The site on this target, a BrnT family toxin from an Acidobacteriota bacterium, poses a mixed chemical problem. Aromatic and aliphatic side chains lie beside charged residues and exposed strand backbone, so a binder has to cover nonpolar surface while satisfying any polar groups it buries. Our binder is an antibody Fv. All structures and binding effects here are model predictions, not experimental findings.

Target sequence: MFRWDESKREKVIAEHGVDFAGIEDVFDDPFGVYYDDFNHSGEEMRYAVIGKTARYGLVILIFSAQGEEIRFITARRAEKWMVKKYERQRKRY

Starting Fv: VH: QVQLVQSGAEVKKPGASVKVSCKASGYTLSLYNIHWVRQAPGQGLEWMGWIKMITKNTNFAQIFQGRVTLTRDTSISTAYMDLNRLKSDDTAVYYCARTDLLNNSPGYYAMDVWGAGTTVTVSS VL: DIQMTQSPSSLSASVGDRVTITCQASQDISYYVNWYQQQPGKAPKLLIYDNSNLYTGVPSRFSGSGSGTDFTFTISSLQPEDIGTYYCQQNSLYSTFGGGTKLEIK

Computed backbone of the complex, before any changes:
């Protein structure tokens, strides 16, 4: 189900300190905040999720979803504005 | 547009199980939850639970815990509701409905698309 | 568990009347209430989400207001096609519907 380019995984580790293999649980967060990237031109629709992970705390993951496949594109720890969006989502509960 | 197509009517005896399917149209995995809501004859809407299509995470109404199982097959964009140990008061129309997970979509966190319903009759 | 108490359970009104339905939550849900219409023999359909937002294609005679625990759904001028049962709903990790309000034309 979840897939990624291994060379991109290594680059994201080096640049952001986040391993794709360590953040699949971001999708388990009931408070996760999702966006589409409708401005992205290309064959794949891209999405973002801001959610908690056990290993890294709050992260943002950019991914594409096509059929049954979810492909990780990039990830990093959440910035302050992303934390605010996440906390606003929590207030719904 | 997303449509939810449900499996056909079922007639069951008490003690049996039923499995209702809910197929979303399209090839692309959508970011949504599928909810199951039932309605006994002449009664109101009763929420049963939801499944997150991306991960299989589920939540259930307390009265259905231990009797209901929610599953999905993303390769055919289909969610399933299994209800076991059926009783006569489980006779109802069973609806599936989706909630969009995308934060700025119209109808965000509301059930904006509904299936037509599946009638399940439990009679001795 | 959040309970939604809806009133009245039924009401009868004439074409052109203003119709008001209320819903009370057992705890503060801010403005996170949705309203649905179910016509006889049909699946429910979304009218209003997050208290006051009209869903796509819903006529402007439908509106919602309130906050906290007390919510009001209004049809400003009843039309013949508005017959059906109306439900309020809160949707968190667990969802809860109100008991419904059956709307009939006199």
């Amino acid at each position: 189900m979840f897939r990624w380019d291994e060379s991109k995984r290594e680059k994201v580790i080096a640049e952001h300190g986040v391993d794709f293999a360590g953040i699949e649980d971001v999708f388990d967060d009931p408070f996760g905040v999702y966006y589409d990237d409708f401005n992205h031109s290309g064959e794949e629709m891209r999405y973002a999720v801001i959610g908690k992970t056990a290993r890294y705390g709050l992260v943002i993951l950019i991914f594409s979803a096509q059929g049954e496949e979810i492909r990780f594109i990039t990830a990093r720890r959440a910035e302050k504005w992303m934390v605010k969006k996440y906390e606003r989502q929590r207030k719904r509960y | 547009q997303v449509q939810l197509v449900q499996s056909g009517a079922e007639v069951k005896k008490p003690g049996a199980s039923v499995k209702v399917s809910c197929k979303a149209s399209g090839y692309t995995l959508s970011l949504y939850n599928i909810h199951w809501v039932r309605q006994a004859p002449g009664q109101g809407l009763e929420w049963m639970g939801w499944i997150k299509m991306i991960t299989k995470n589920t939540n259930f109404a307390q009265i259905f815990q231990g009797r209901v199982t929610l599953t999905r097959d993303t390769s055919i964009s289909t969610a399933y509701m299994d209800l076991n140990r059926l009783k006569s008061d489980d006779t109802a129309v069973y609806y599936c409905a989706r909630t969009d997970l995308l934060n700025n979509s119209p109808g965000y966190y509301a059930m904006d698309v509904w299936g037509a319903g599946t009638t399940v009759t439990v009679s001795s | 568990d959040i309970q939604m108490t809806q009133s009245p359970s039924s009401l009868s009104a004439s074409v052109g009347d203003r119709v008001t339905i209320t819903c009370q939550a057992s705890q503060d849900i801010s403005y996170y209430v949705n309203w649905y219409q179910q016509q006889p023999g049909k699946a429910p359909k979304l009218l209003i989400y997050d208290n006051s937002n009209l869903y796509t294609g819903v006529p402007s005679r439908f509106s919602g207001s309130g906050s906290g625990t007390d919510f009001t759904f209004t049809i400003s001028s009843l039309q013949p096609e508005d017959i059906g049962t109306y439900y309020c709903q809160q949707n968190s990790l667990y969802s809860t519907f109100g008991g419904g309000t059956k709307l009939e034309i006199k």

Residues are numbered sequentially along each chain, not by an antibody convention. Each step is compared with the parent, the best design so far, which is replaced only when a variant improves on it.

## Step 1: Light-chain Tyr32Ala

The Tyr32Ala variant shows essentially unchanged predicted binding. In the parent, this CDR-L1 ring rests against target Arg92, whereas alanine only grazes it. The ring therefore appears dispensable, and the parent stands.

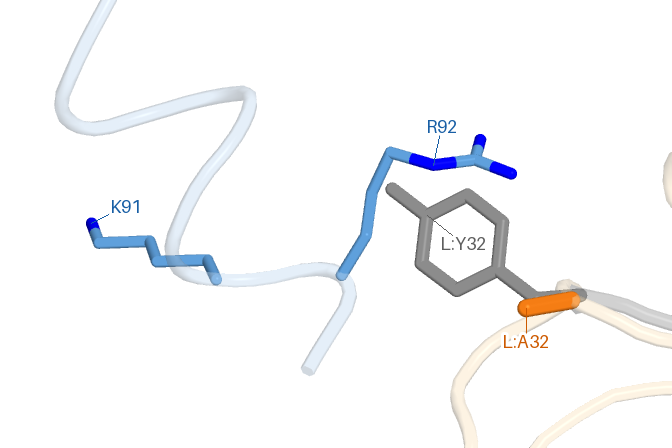
Light-chain Tyr32Ala near target Lys91 and Arg92, with the old side chain gray, the new one orange and target residues blue. Throughout, dashed lines are the polar contacts of just the one model drawn; the discussion ignores those that don't recur across predictions.

## Step 2: Light-chain Asn91Asp

Our model suggests that Asn91Asp hinders recognition of the target. This CDR-L3 asparagine has no persistent target contact, and the variant cannot be docked reliably, so contacts offer no explanation. The new charge may disturb the surrounding loops. The mutation is dropped.

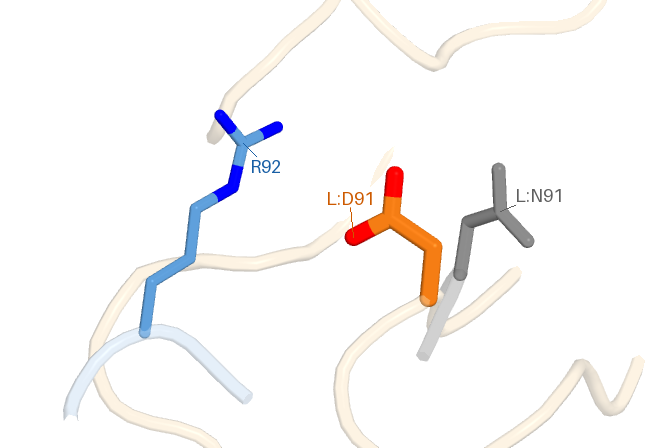
Light-chain Asn91Asp near target Arg92.

## Step 3: Heavy-chain Leu29Phe/Thr99Ser

The Leu29Phe/Thr99Ser variant, modelled with the target, is seemingly a much weaker binder. Leu29 in CDR-H1 lies against target Ala65, while Thr99 in CDR-H3 makes no lasting contact. The variant has no dependable binding mode. A bulky ring might crowd CDR-H1, or serine might loosen CDR-H3, but we cannot separate the effects. Neither mutation is kept.

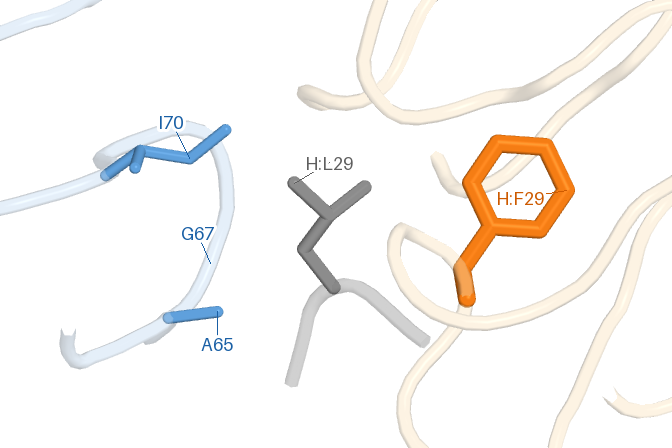
Heavy-chain Leu29Phe, overlaid on the parent's pose, near target Ala65, Gly67 and Ile70.

## Step 4: Heavy-chain Tyr108Phe

With Tyr108Phe, predicted binding stays put. Removing the hydroxyl from this CDR-H3 residue costs a hydrogen bond to target Gln89, but the ring still meets target Arg92. The bond probably contributes little, as is common when water can replace a partner. We keep the parent.

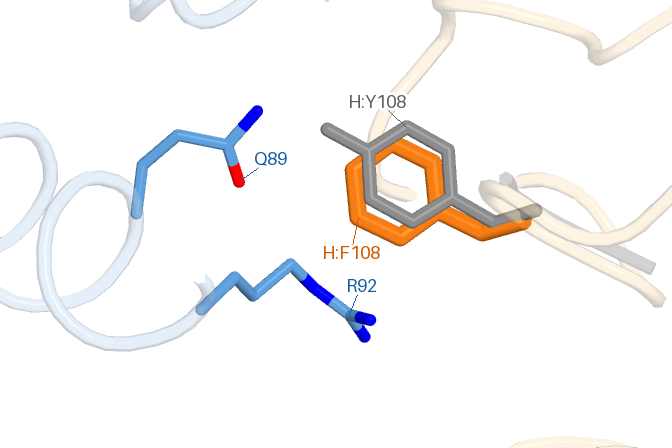
Heavy-chain Tyr108Phe near target Gln89 and Arg92.

## Step 5: Heavy-chain Leu31Val

The Leu31Val variant shows about the same predicted binding. This CDR-H1 leucine contacts target Tyr34, Tyr47 and Phe63. The shorter valine keeps the tyrosines but loses Phe63, which heavy-chain Ile54 now touches, perhaps compensating. Leucine remains in the parent.

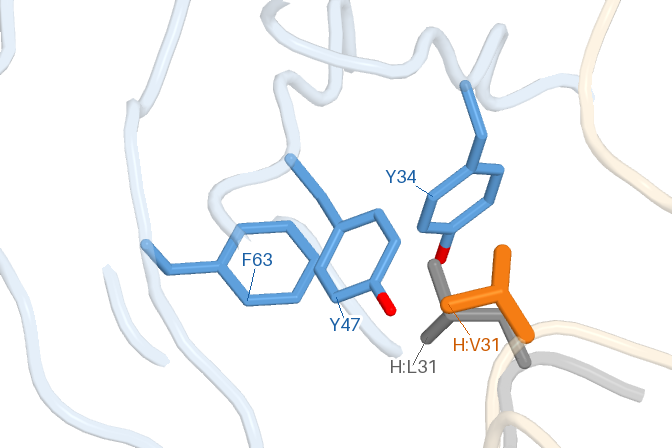
Heavy-chain Leu31Val near target Tyr34, Tyr47 and Phe63.

## Step 6: Light-chain Tyr32Phe/Leu93Gln

Our model suggests that Tyr32Phe/Leu93Gln impairs recognition. In the parent, Tyr32 meets target Arg92, and Leu93 in CDR-L3 covers target Pro30 and Tyr93. The variant's placement is uncertain. Since position 32 tolerates alanine, a polar amide on Leu93's nonpolar patch is the likelier cause, although it is not tested alone. Both mutations are discarded.

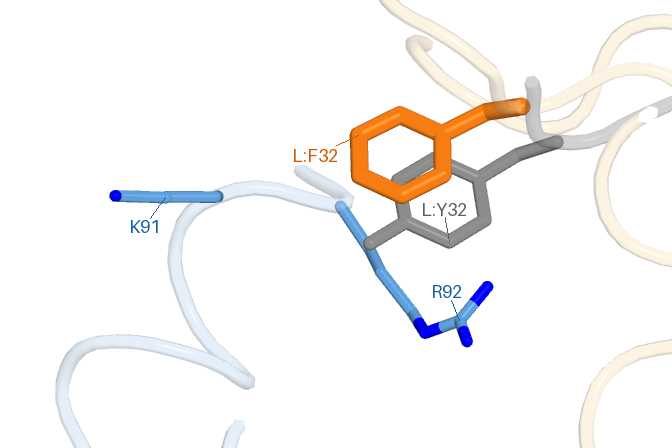
Light-chain Tyr32Phe near target Lys91 and Arg92.

## Step 7: Heavy-chain Asn57Ser

The modelled Asn57Ser variant is seemingly no different as a binder. This CDR-H2 asparagine leans on target Asp28, and the smaller serine loses that contact. Elsewhere, heavy-chain Asn103 gains a hydrogen bond to target Tyr35. Either these changes offset each other or neither matters much. The parent stays.

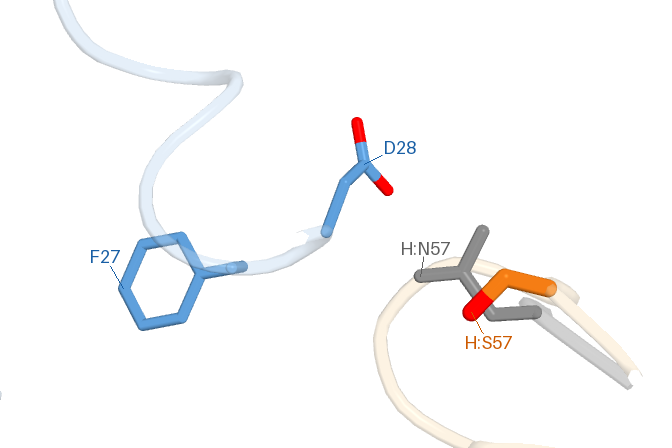
Heavy-chain Asn57Ser near target Phe27 and Asp28.

## Step 8: Light-chain Asp50Trp

Predicted binding holds roughly level with Asp50Trp. The CDR-L2 aspartate forms a salt bridge with target Arg92, while tryptophan finds no stable contact. Heavy-chain Tyr109 also loses its packing on that arginine. Charge pairing may earn little here because both partners must shed water to form it. The mutation is not adopted.

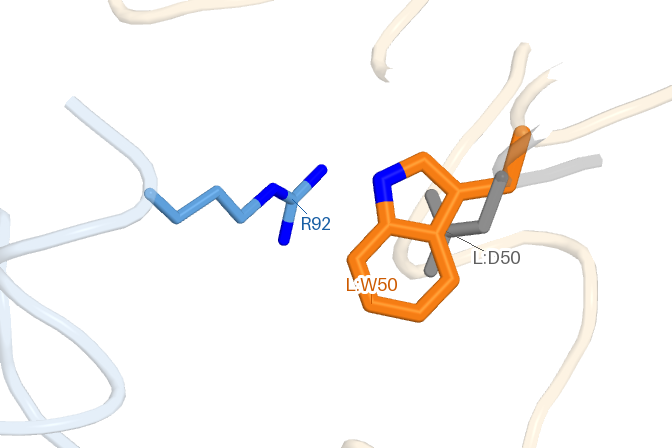
Light-chain Asp50Trp near target Arg92.

## Step 9: Heavy-chain Asn57Tyr/Asn103Phe

The Asn57Tyr/Asn103Phe variant shows little change in predicted binding. Tyr57 touches target Asp28 as asparagine does. In CDR-H3, Phe103 preserves both the packing on target Val33 and Tyr35 and the backbone-to-backbone hydrogen bond with target Tyr34, which needs no particular side chain. The larger rings bring no new partners, and the parent stands.

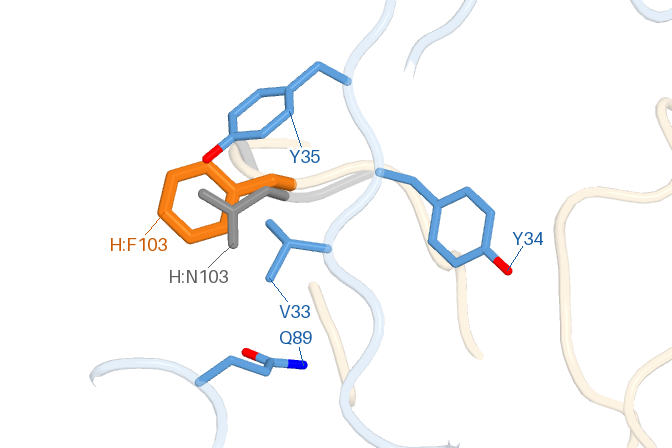
Heavy-chain Asn103Phe near target Val33, Tyr34, Tyr35 and Gln89.

## Step 10: Heavy-chain Ile54Thr

Our model suggests that Ile54Thr weakens recognition. This CDR-H2 isoleucine sits against target Phe27 and Ile70, and with threonine no convincing complex emerges. Threonine retains the beta branch but is smaller and carries a hydroxyl, probably a poor match for these hydrocarbon neighbours. Isoleucine stays.

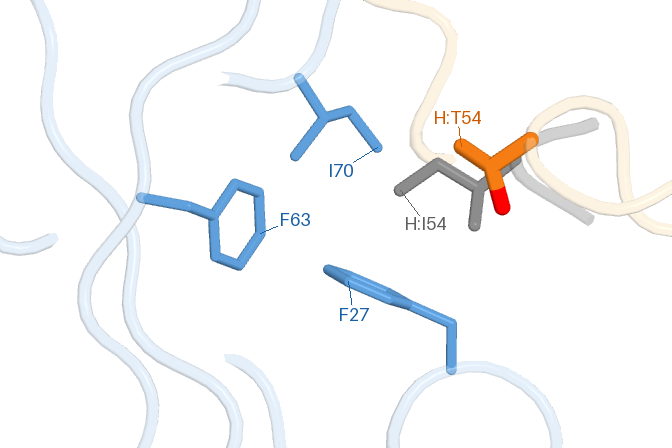
Heavy-chain Ile54Thr near target Phe27, Phe63 and Ile70.

## Step 11: Heavy-chain Asn103Gln/light-chain Tyr31Ile

This double variant, modelled in complex, is seemingly a stronger binder. Gln103 keeps asparagine's packing on target Val33 and Tyr35 and its backbone bond to target Tyr34. Light-chain position 31, in CDR-L1, has no regular target contact before or after. The contacts do not explain the gain, and neither mutation can be credited alone. Both enter the new parent.

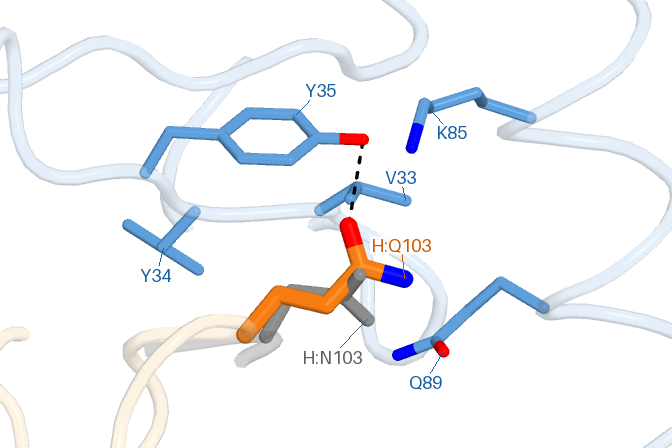
Heavy-chain Asn103Gln near target Val33, Tyr34, Tyr35, Lys85 and Gln89.

## Step 12: Light-chain Leu93Ile

With Leu93Ile, predicted binding goes down. Leucine in the current parent rests on target Tyr93, and isoleucine adds target Phe31. However, heavy-chain Lys52 in CDR-H2 loses its hydrogen bond to target Tyr34. Moving the branch closer to the backbone may shift the fit across the interface. We retain leucine.

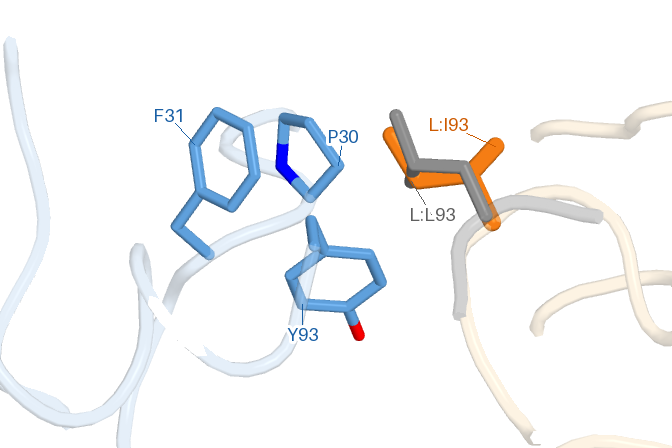
Light-chain Leu93Ile near target Pro30, Phe31 and Tyr93.

## Step 13: Heavy-chain Asn104Val

The Asn104Val variant shows reduced predicted binding. The CDR-H3 asparagine only brushes target Tyr35, and valine has no consistent contact. Again the bond from heavy-chain Lys52 to target Tyr34 disappears. Asparagine may support a loop shape that branched valine disfavors. The parent is unchanged.

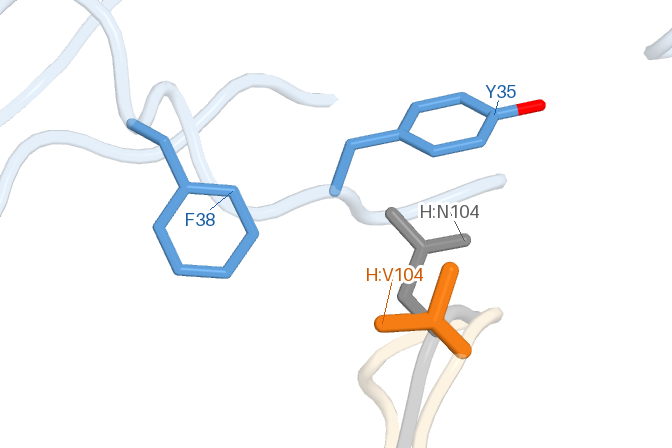
Heavy-chain Asn104Val near target Tyr35 and Phe38.

## Step 14: Heavy-chain Ile54Asn

Our model suggests that Ile54Asn severely hinders recognition. An amide replaces the hydrocarbon facing target Phe27 and Ile70, and the variant cannot be placed with confidence. The loss exceeds that with threonine, consistent with a growing cost for polarity on this patch. The mutation is dropped.

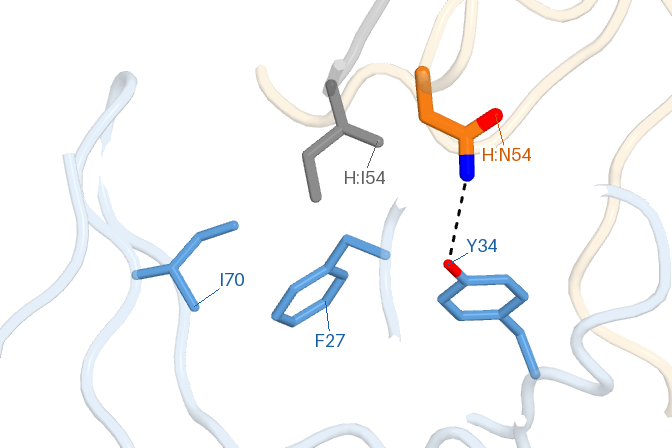
Heavy-chain Ile54Asn near target Phe27, Tyr34 and Ile70.

## Step 15: Heavy-chain Thr55Ser

The modelled Thr55Ser variant is seemingly a tighter binder. Threonine in CDR-H2 touches target Phe27, and serine keeps that contact while adding a hydrogen bond to the same residue's backbone. Losing the methyl group plausibly frees the hydroxyl to turn toward its partner. This variant becomes the parent.

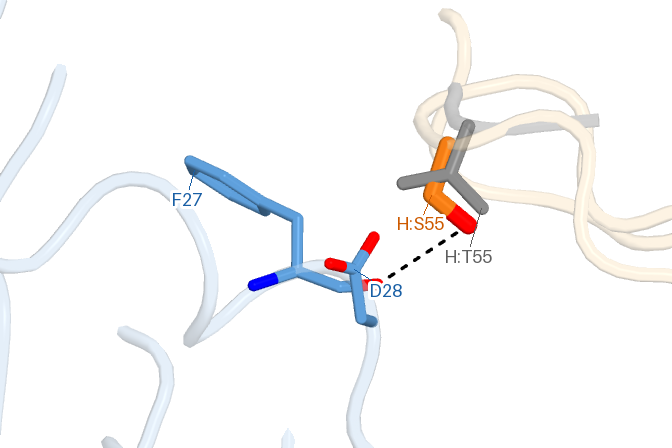
Heavy-chain Thr55Ser near target Phe27 and Asp28.

## Step 16: Heavy-chain Ile54Leu

Predicted binding falls with Ile54Leu. Leucine still contacts target Phe27 and Ile70, so the partners alone do not explain the loss. Taken with threonine and asparagine, the result suggests that this position needs isoleucine's shape as well as its nonpolar character. We keep the parent.

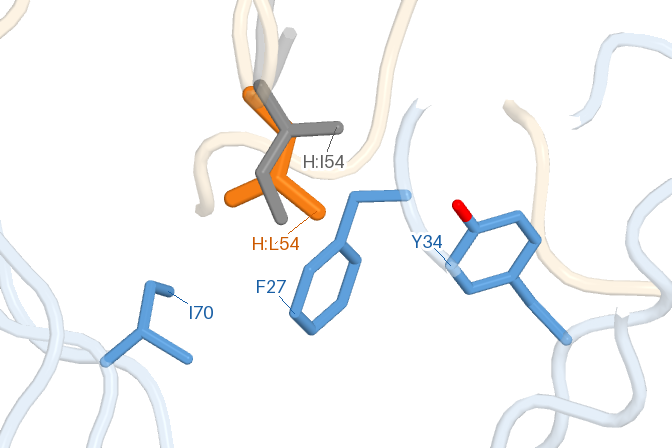
Heavy-chain Ile54Leu near target Phe27, Tyr34 and Ile70.

## Step 17: Heavy-chain Leu31Met

The Leu31Met variant shows improved predicted binding. Methionine retains target Tyr47 and Phe63, gives up Tyr34 and reaches Ala65. Nearby in CDR-H1, Thr28 now meets target Gly67, and Ser30 hydrogen-bonds to that glycine's backbone. The long, flexible side chain may let the loop settle closer than leucine or valine allows. The mutation is carried forward.

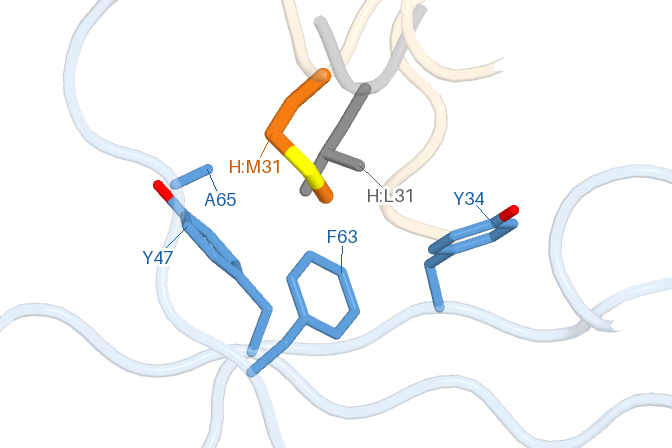
Heavy-chain Leu31Met near target Tyr34, Tyr47, Phe63 and Ala65.

## The resulting design

The best design combines heavy-chain Leu31Met/Thr55Ser/Asn103Gln with light-chain Tyr31Ile. It is predicted to bind far better than the starting Fv, with a confidently modelled interface.

Final Fv: VH: QVQLVQSGAEVKKPGASVKVSCKASGYTLSMYNIHWVRQAPGQGLEWMGWIKMISKNTNFAQIFQGRVTLTRDTSISTAYMDLNRLKSDDTAVYYCARTDLLQNSPGYYAMDVWGAGTTVTVSS VL: DIQMTQSPSSLSASVGDRVTITCQASQDISIYVNWYQQQPGKAPKLLIYDNSNLYTGVPSRFSGSGSGTDFTFTISSLQPEDIGTYYCQQNSLYSTFGGGTKLEIK

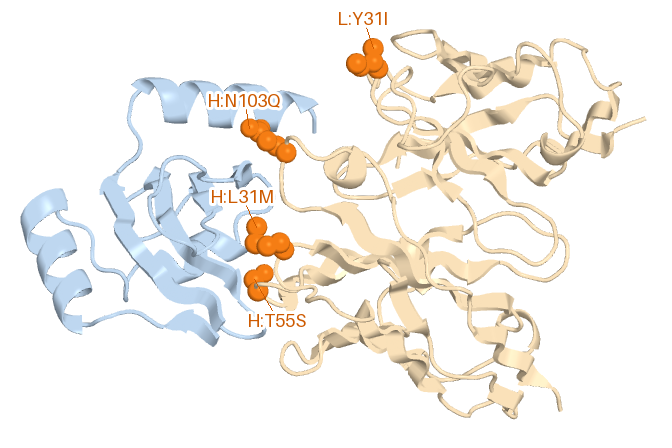
The whole final complex, with the target pale blue, the binder pale orange and side chains that differ from the start as orange spheres.

## What this target wants

The predictions favor closely fitted nonpolar side chains from the heavy chain: isoleucine at 54 against target Phe27, Phe63 and Ile70, and methionine at 31 against target Tyr47, Phe63 and Ala65. Heavy-chain Leu101 and Leu102 also cover target Tyr34, though neither is varied.

Around this core, the models favor hydrogen bonds to the target backbone: heavy-chain Ser55 to Phe27, Ser30 to Gly67, and the main chain of Gln103 to Tyr34. Heavy-chain Lys52's bond to target Tyr34 looks worth preserving, since its loss accompanies weaker predicted binding. Leucine is preferred at light-chain 93, beside target Tyr93. Individual contacts with target Asp28, Gln89 and Arg92 appear more forgiving.

The predictions argue against polar or differently branched residues at heavy-chain 54, valine at heavy-chain 104, aspartate at light-chain 91, isoleucine at light-chain 93, and the pairs heavy-chain Leu29Phe/Thr99Ser and light-chain Tyr32Phe/Leu93Gln. Even residues that scarcely touch the target can matter to the modelled fit.